# Nanobody designs against a C40 family peptidase

The target is a C40 family peptidase from Actinomyces sp. HMSC065F11.

Target sequence: GLVVRVYADLGKPLNVRTAHQIITQAGTPIDQSALQPGDLIGFATPGSGHYHHIGIYAGKDPGGNRLMIHAPNVGGHVEQVPLDTAYWLGMQWQAVRI

Starting nanobody, numbered sequentially: EVQLVESGGGLVQAGGSLRLSCAASGFTVSDYIMYWYRQAPGKEREWVAAISSTGATAYADSVKGRFTISRDNSKNTVYLQMNSLKPEDTAVYYCNVLRNINGRPNRNYWGQGTQVTVSS

Here is the predicted structure of the unmutated complex.
């Protein structure tokens, strides 16, 4: 939803639709140490090998907290949330840059 | 070369404590989310705890309040303090990091594991 819409609006439409397809097919893998605002982060339940959610890394707030923009529900409701919470840290990540 | 070496496992009675260590080389632990996983005989490997590059921590519900993940950046080492151990904590414990090298997709790096056995 969100990522496909953003890239369509930028004139860079993606052929793929799901979080898993975007993370595995649409961009260049980015190491955690090289993460930059605008990079996409996919999340997989540990051991599943399947990315079931995706967000956009938004950099750090003034307090040094890492932020992500994502749509928690199908339908495009967008929010900015802290990245380093128990919910997200309990998953495996892959970052990509398009 | 990335290496992760776990130590500190052993045999302990229920209610006891152990501290596991994961010495890392080939990368800086504070740049990554570092994980502990465990695997009991005949079961799938399961997540136990994580510590982020910012120092934030997270735990599986089964260990919350009993286990503490930490790190010492000067030693490039991650720890798992395990208190109030139960027989169901018996497993091989693994340290884990996900890294991309040379633009390739994330690769899981695992240590060889350290056995924790909790007797009743």

All structures and binding outcomes here are computed, not measured.

## Y32N and S52T

In the starting binder, CDR1 Tyr32 hydrogen-bonds to target Asp31 and lies along Asp31 to Ser33, while CDR2 Ser52 touches target Asp84 and Leu89. Versus the start, this design is predicted to bind far worse. No reliable complex emerges, and the two swaps cannot be separated here.

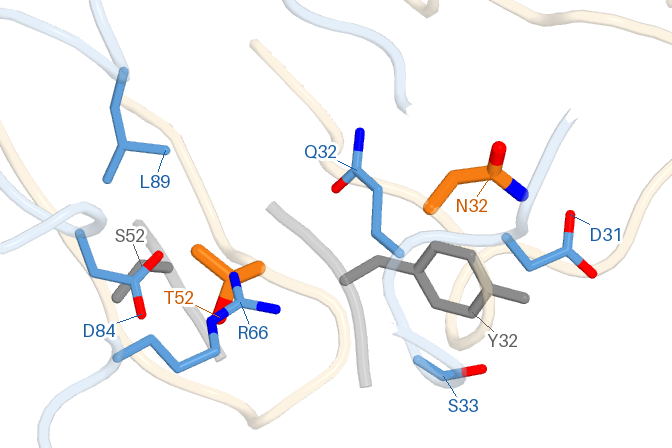
S52T and Y32N, old side chains gray and new orange, with target Asp31, Gln32, Asp84 and Leu89 in blue. Each close-up shows one of several predicted models, with close polar atoms joined by dashes; the description keeps to bonds found in a majority of the models.

## Y35G, A50V, S53T and R99T

Binder Tyr35 hydrogen-bonds to the target's Met91 backbone, and Ala50 rests on target Leu89. Binder Ser53 and Arg99 graze target Arg66 and Asp31, respectively. Predicted binding trails far behind that of the starting design, still the incumbent. The binder's placement becomes uncertain, possibly through loss of the tyrosine or crowding at position 50.

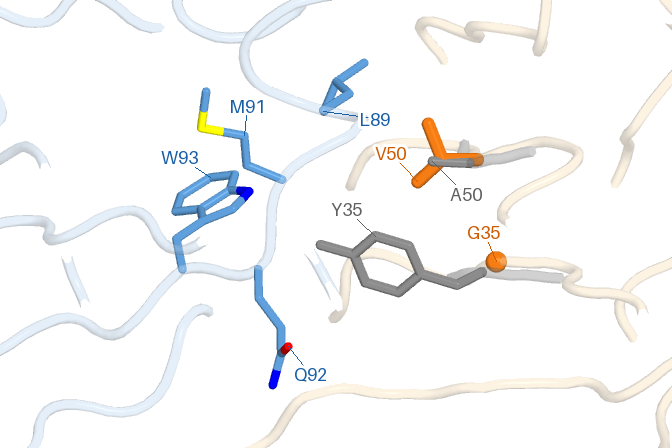
Y35G and A50V near target Leu89, Met91, Gln92 and Trp93.

## A50M

This single swap lengthens CDR2 Ala50, which touches target Leu89. Given A50M, the design is expected to fall far short of the incumbent in binding. It finds no dependable fit. Methionine is hydrophobic like its leucine neighbour, so size is the likelier problem.

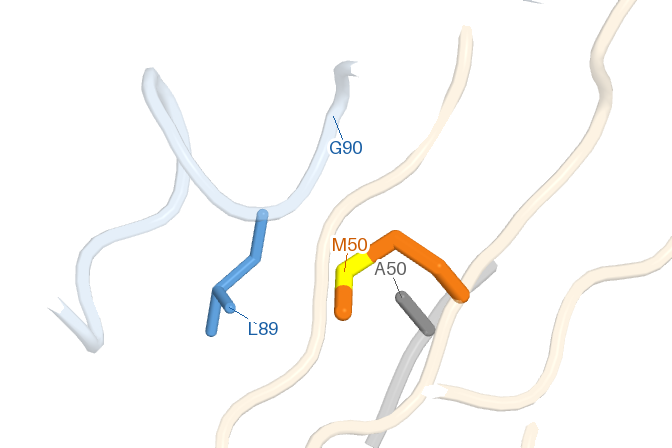
A50M beside target Leu89 and Gly90.

## A58G and R104E

CDR2 Ala58 sits against target Ala86 and Leu89, and CDR3 Arg104 brushes target Pro29. Together, the swaps seem to enhance predicted affinity, and this design becomes the incumbent.

Both new residues make only glancing contact. However, framework Trp47 now meets target Ala86 and Leu89, and binder Tyr35 moves its hydrogen bond from target Met91 to Trp93. Binder Tyr37 and Ser52 lose contact with target Pro46 and Leu89, respectively. Removing the methyl group may let the tryptophan settle closer, although neither swap is tested alone.

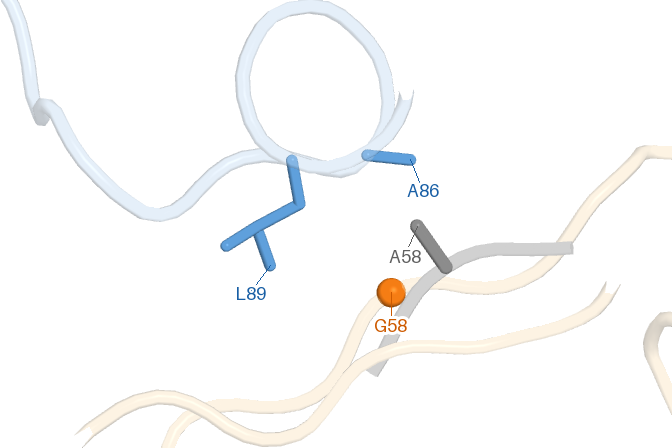
A58G beside target Ala86 and Leu89.

## S52V and N100L

Binder Ser52 now hydrogen-bonds to target Asp84, and CDR3 Asn100 forms a backbone hydrogen bond with target Asp31. In silico, affinity declines sharply relative to the incumbent. The complex is poorly defined. Valine cannot donate serine's hydrogen bond to a carboxylate, a plausible cost, but the leucine may also contribute.

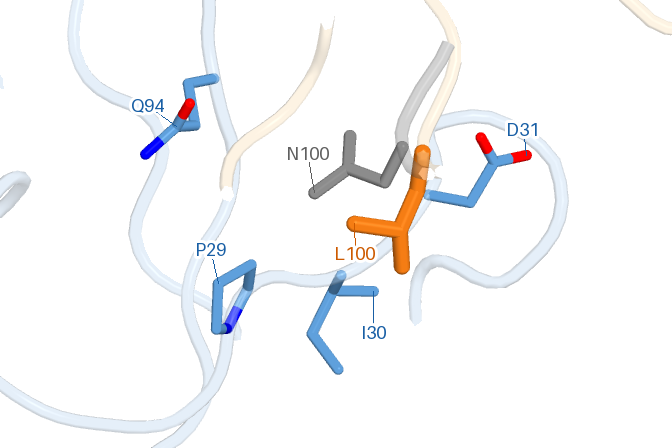
N100L near target Pro29, Ile30, Asp31 and Gln94.

## Y32N and T57S

Binder Tyr32 covers the target loop from Asp31 to Ser33, whereas CDR2 Thr57 hardly reaches target Leu89. The pair is a heavy loser for predicted binding. Asn32 holds no stable contact, and binder Ile33 and Leu98 lose their backbone hydrogen bonds to target Gln32. Both designs carrying Y32N fare badly, which casts suspicion on that swap.

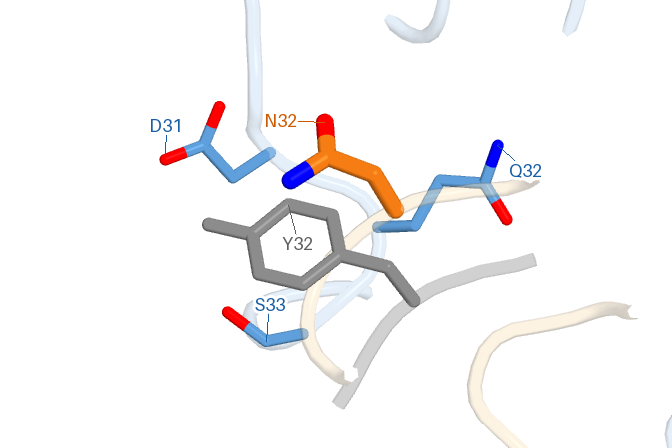
Y32N beside target Asp31, Gln32 and Ser33.

## A50I and G103Y

Binder Ala50 contacts target Leu89, and CDR3 Gly103 skims target Pro29. Versus the incumbent, this design is computed to bind far worse. No convincing arrangement appears. Crowding by isoleucine would agree with A50M, though the added tyrosine could also interfere.

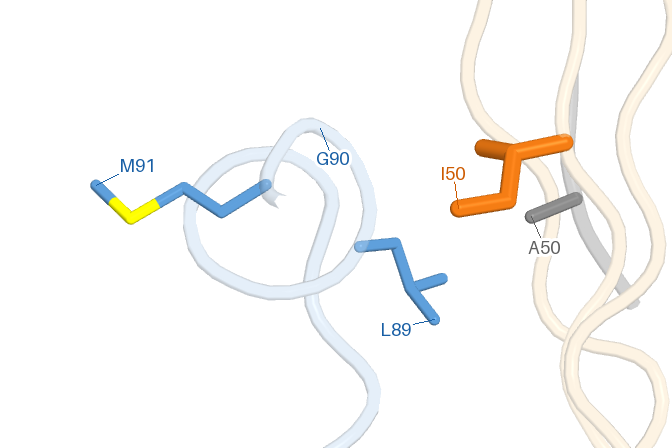
A50I near target Leu89, Gly90 and Met91.

## Y32G

This swap removes the binder side chain that hydrogen-bonds to target Asp31 and spans Gln32 and Ser33. Modelled binding trails that of the incumbent. Gly32 only brushes target Gln32. The binder's Asp31 and Ile33 gain contacts with target Ser33 and Gln32, respectively, apparently too little to replace the ring, and framework Tyr37 loses its hydrogen bond to target Gln92.

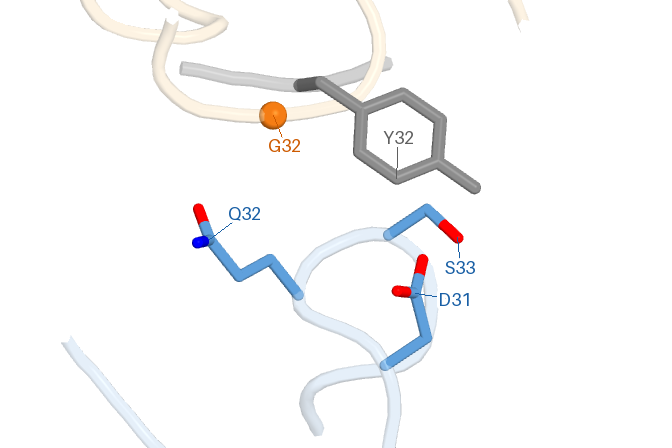
Y32G beside target Asp31, Gln32 and Ser33.

## Y32S

Serine replaces binder Tyr32 over the same target loop. Given Y32S, the design is expected to fall well below the incumbent in binding, a large loss. It has no reliable placement, suggesting that a hydroxyl is insufficient without the ring's reach and surface. The contacts do not explain why glycine costs less.

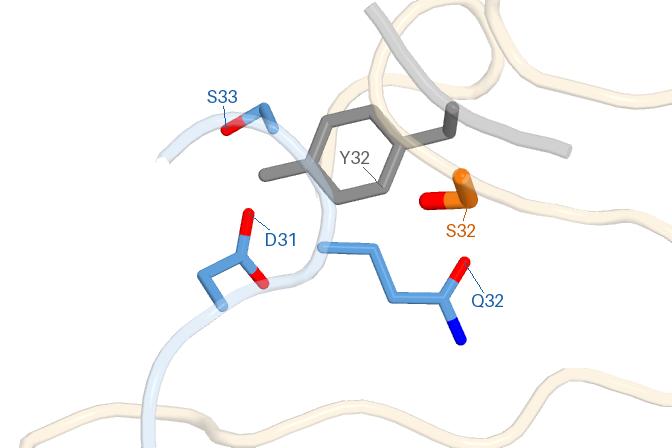
Y32S beside target Asp31, Gln32 and Ser33.

## Y35Q, S52Y, N100L and P105S

Binder Tyr35, Ser52 and Asn100 hydrogen-bond with target Trp93, Asp84 and Asp31, respectively, and CDR3 Pro105 rests on target Pro29. The swaps seem to diminish predicted affinity greatly. With no trustworthy complex, the cause is unresolved, though contacts in all three CDRs are at stake.

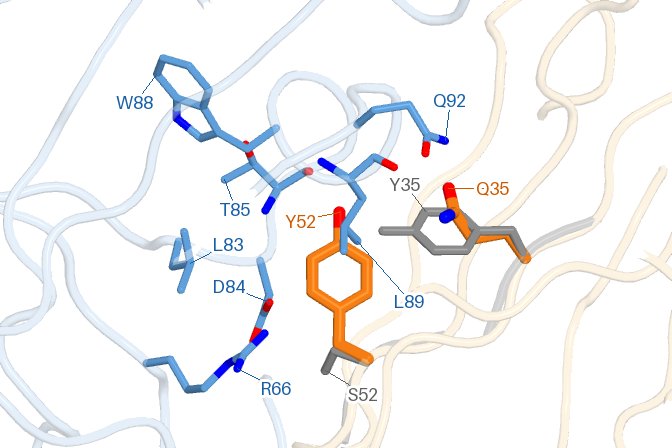
S52Y and Y35Q, overlaid on the earlier design's pose, near target Arg66, Asp84, Leu89 and Gln92.

## A56L

CDR2 Ala56 lies against target Asp84. In silico, affinity with leucine here drops far below the incumbent's. The binder has no settled position, perhaps because a bulky nonpolar group crowds the carboxylate that binder Ser52 engages.

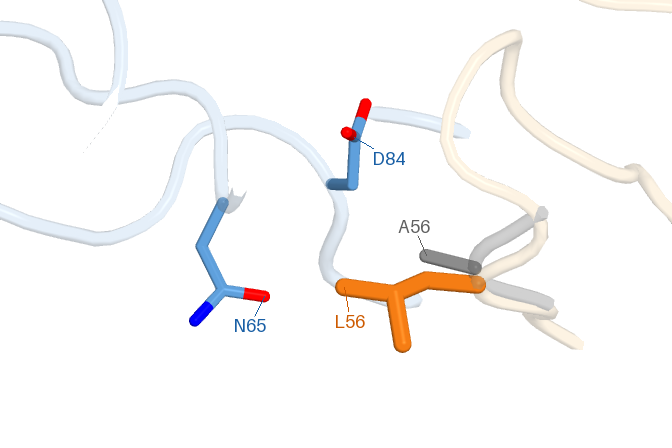
A56L beside target Asn65 and Asp84.

## N100S

CDR3 Asn100 touches target Asp31 and makes a backbone hydrogen bond with it. N100S is a winner for predicted binding and joins A58G and R104E in the incumbent. Serine keeps both interactions, so the contacts do not explain the gain. A smaller polar side chain may simply fit more easily.

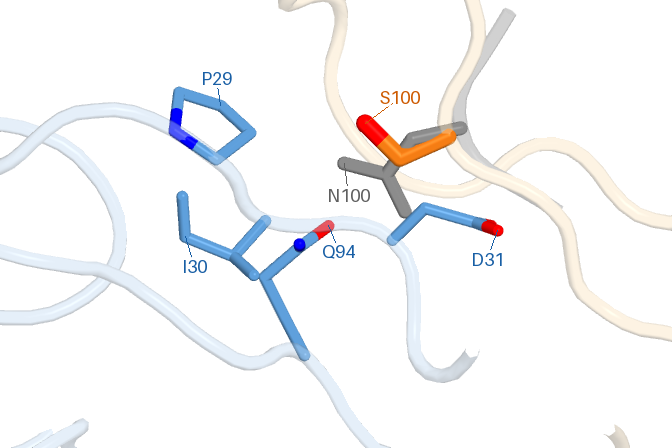
N100S near target Pro29, Ile30, Asp31 and Gln94.

## D31S, A56K, S100N and N108D

Binder Asp31 grazes target Gln32 and Ser33, and binder Ala56 now only skims target Asp84 and Leu89. In CDR3, Ser100 contacts target Asp31 and Asn108 hydrogen-bonds to target Gln92. Versus the incumbent, the design is predicted to bind far worse.

Ser31 remains marginal, Lys56 meets target Asp84, and Asn100 adds contact with target Pro29 and Ile30. However, binder Asp108 and Tyr37 both lack hydrogen bonds to target Gln92, and Tyr35 loses its bond to target Trp93. These losses, along with the reversal of N100S, may outweigh the added contact.

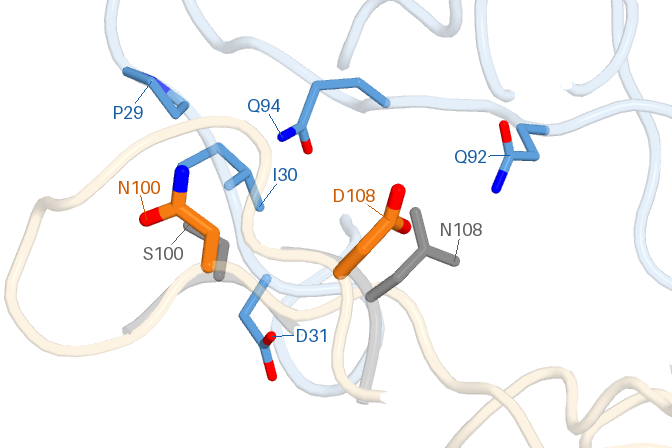
S100N and N108D near target Pro29, Asp31, Gln92 and Gln94.

## Y32E, I33V, T54K and L98Y

Binder Tyr32 and Thr54 hydrogen-bond to target Asp31 and Asp84, respectively. Binder Ile33 and Leu98 both touch target Trp93 and form backbone hydrogen bonds with target Gln32. Computed binding lags far behind the incumbent's. No credible complex forms. Glutamate removes the ring and may repel target Asp31, but the other swaps could share the blame.

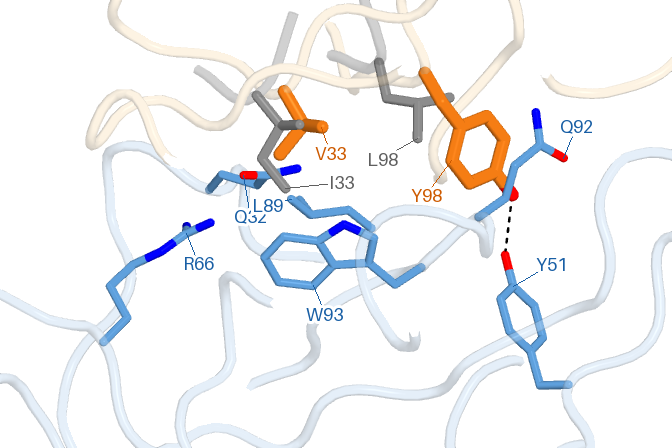
L98Y and I33V near target Gln32, Leu89, Gln92 and Trp93.

## S52Y, T54L, Y59Q and L98E

Binder Ser52 and Thr54 both hydrogen-bond to target Asp84, Tyr59 brushes target Ala86, and Leu98 lies against target Gln92 and Trp93. Given these swaps, the design is expected to fall far short of the incumbent in binding. Its placement is uncertain. Replacing both small hydroxyl residues beside the aspartate with bulky ones is one possible cause.

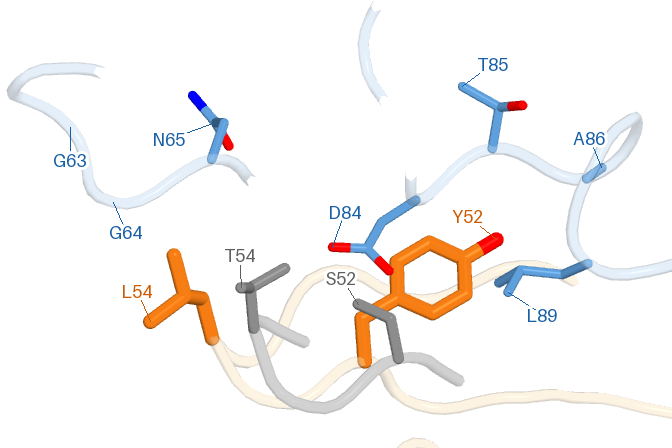
S52Y and T54L near target Gly64, Asn65, Asp84 and Leu89.

## S53D, T54S, A56G and L98V

In CDR2, Ser53 grazes target Arg66, Thr54 touches that arginine and bonds to target Asp84, and Ala56 skims target Asp84 and Leu89. CDR3 Leu98 contacts target Gln32, Gln92 and Trp93. The swaps seem to enhance predicted affinity, and all four are kept.

Asp53 forms salt bridges with target Lys60 and Arg66 and a hydrogen bond with target Gln32. Ser54 hydrogen-bonds to target Lys60 and the Gly64 backbone. Gly56 and Val98 make little contact, and the backbone bonds from binder positions 33 and 98 to target Gln32 disappear. Pairing an acid with the basic patch probably offsets such losses, though no swap is isolated.

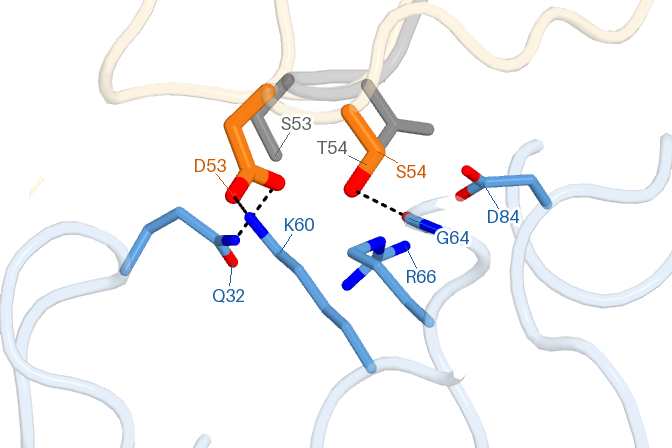
T54S and S53D near target Gln32, Lys60, Gly64, Arg66 and Asp84.

## The resulting nanobody

The best design carries S53D, T54S, A56G, A58G, L98V, N100S and R104E. It is predicted to bind far better than the start, with a confidently modelled interface.

Final sequence: EVQLVESGGGLVQAGGSLRLSCAASGFTVSDYIMYWYRQAPGKEREWVAAISDSGGTGYADSVKGRFTISRDNSKNTVYLQMNSLKPEDTAVYYCNVVRSINGEPNRNYWGQGTQVTVSS

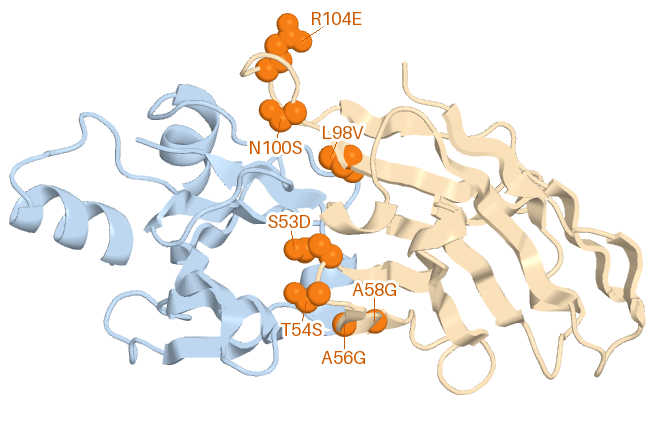
The whole final complex, target pale blue and binder pale orange, with side chains that differ from the start as orange spheres.

## What the predictions favor

In CDR1, the predictions favor Tyr32 across the target's Asp31 to Ser33 loop, as every design replacing it fares worse. Binder Ile33, Trp47 and a small Ala50 form a nonpolar surface around target Leu89, while Tyr35 hydrogen-bonds to target Trp93.

In CDR2, they favor compact polar residues: Ser52 toward target Asp84, an acidic Asp53 toward target Lys60 and Arg66, and Ser54 toward target Lys60 and Gly64. Glycine is accommodated at 56 and 58. Support for the swaps at 53, 54, 56 and 58 comes only from combined changes.

In CDR3, serine is preferred to asparagine at 100, beside target Asp31. Binder Pro105 rests on target Pro29, and Asn106, never varied, hydrogen-bonds with target Trp93 and Gln94.

The clearest things to avoid are losing the ring at binder position 32 and adding bulk at 50 or 56. Combined swaps also argue, less directly, against replacing Tyr35 or Ser52, or placing leucine at 100.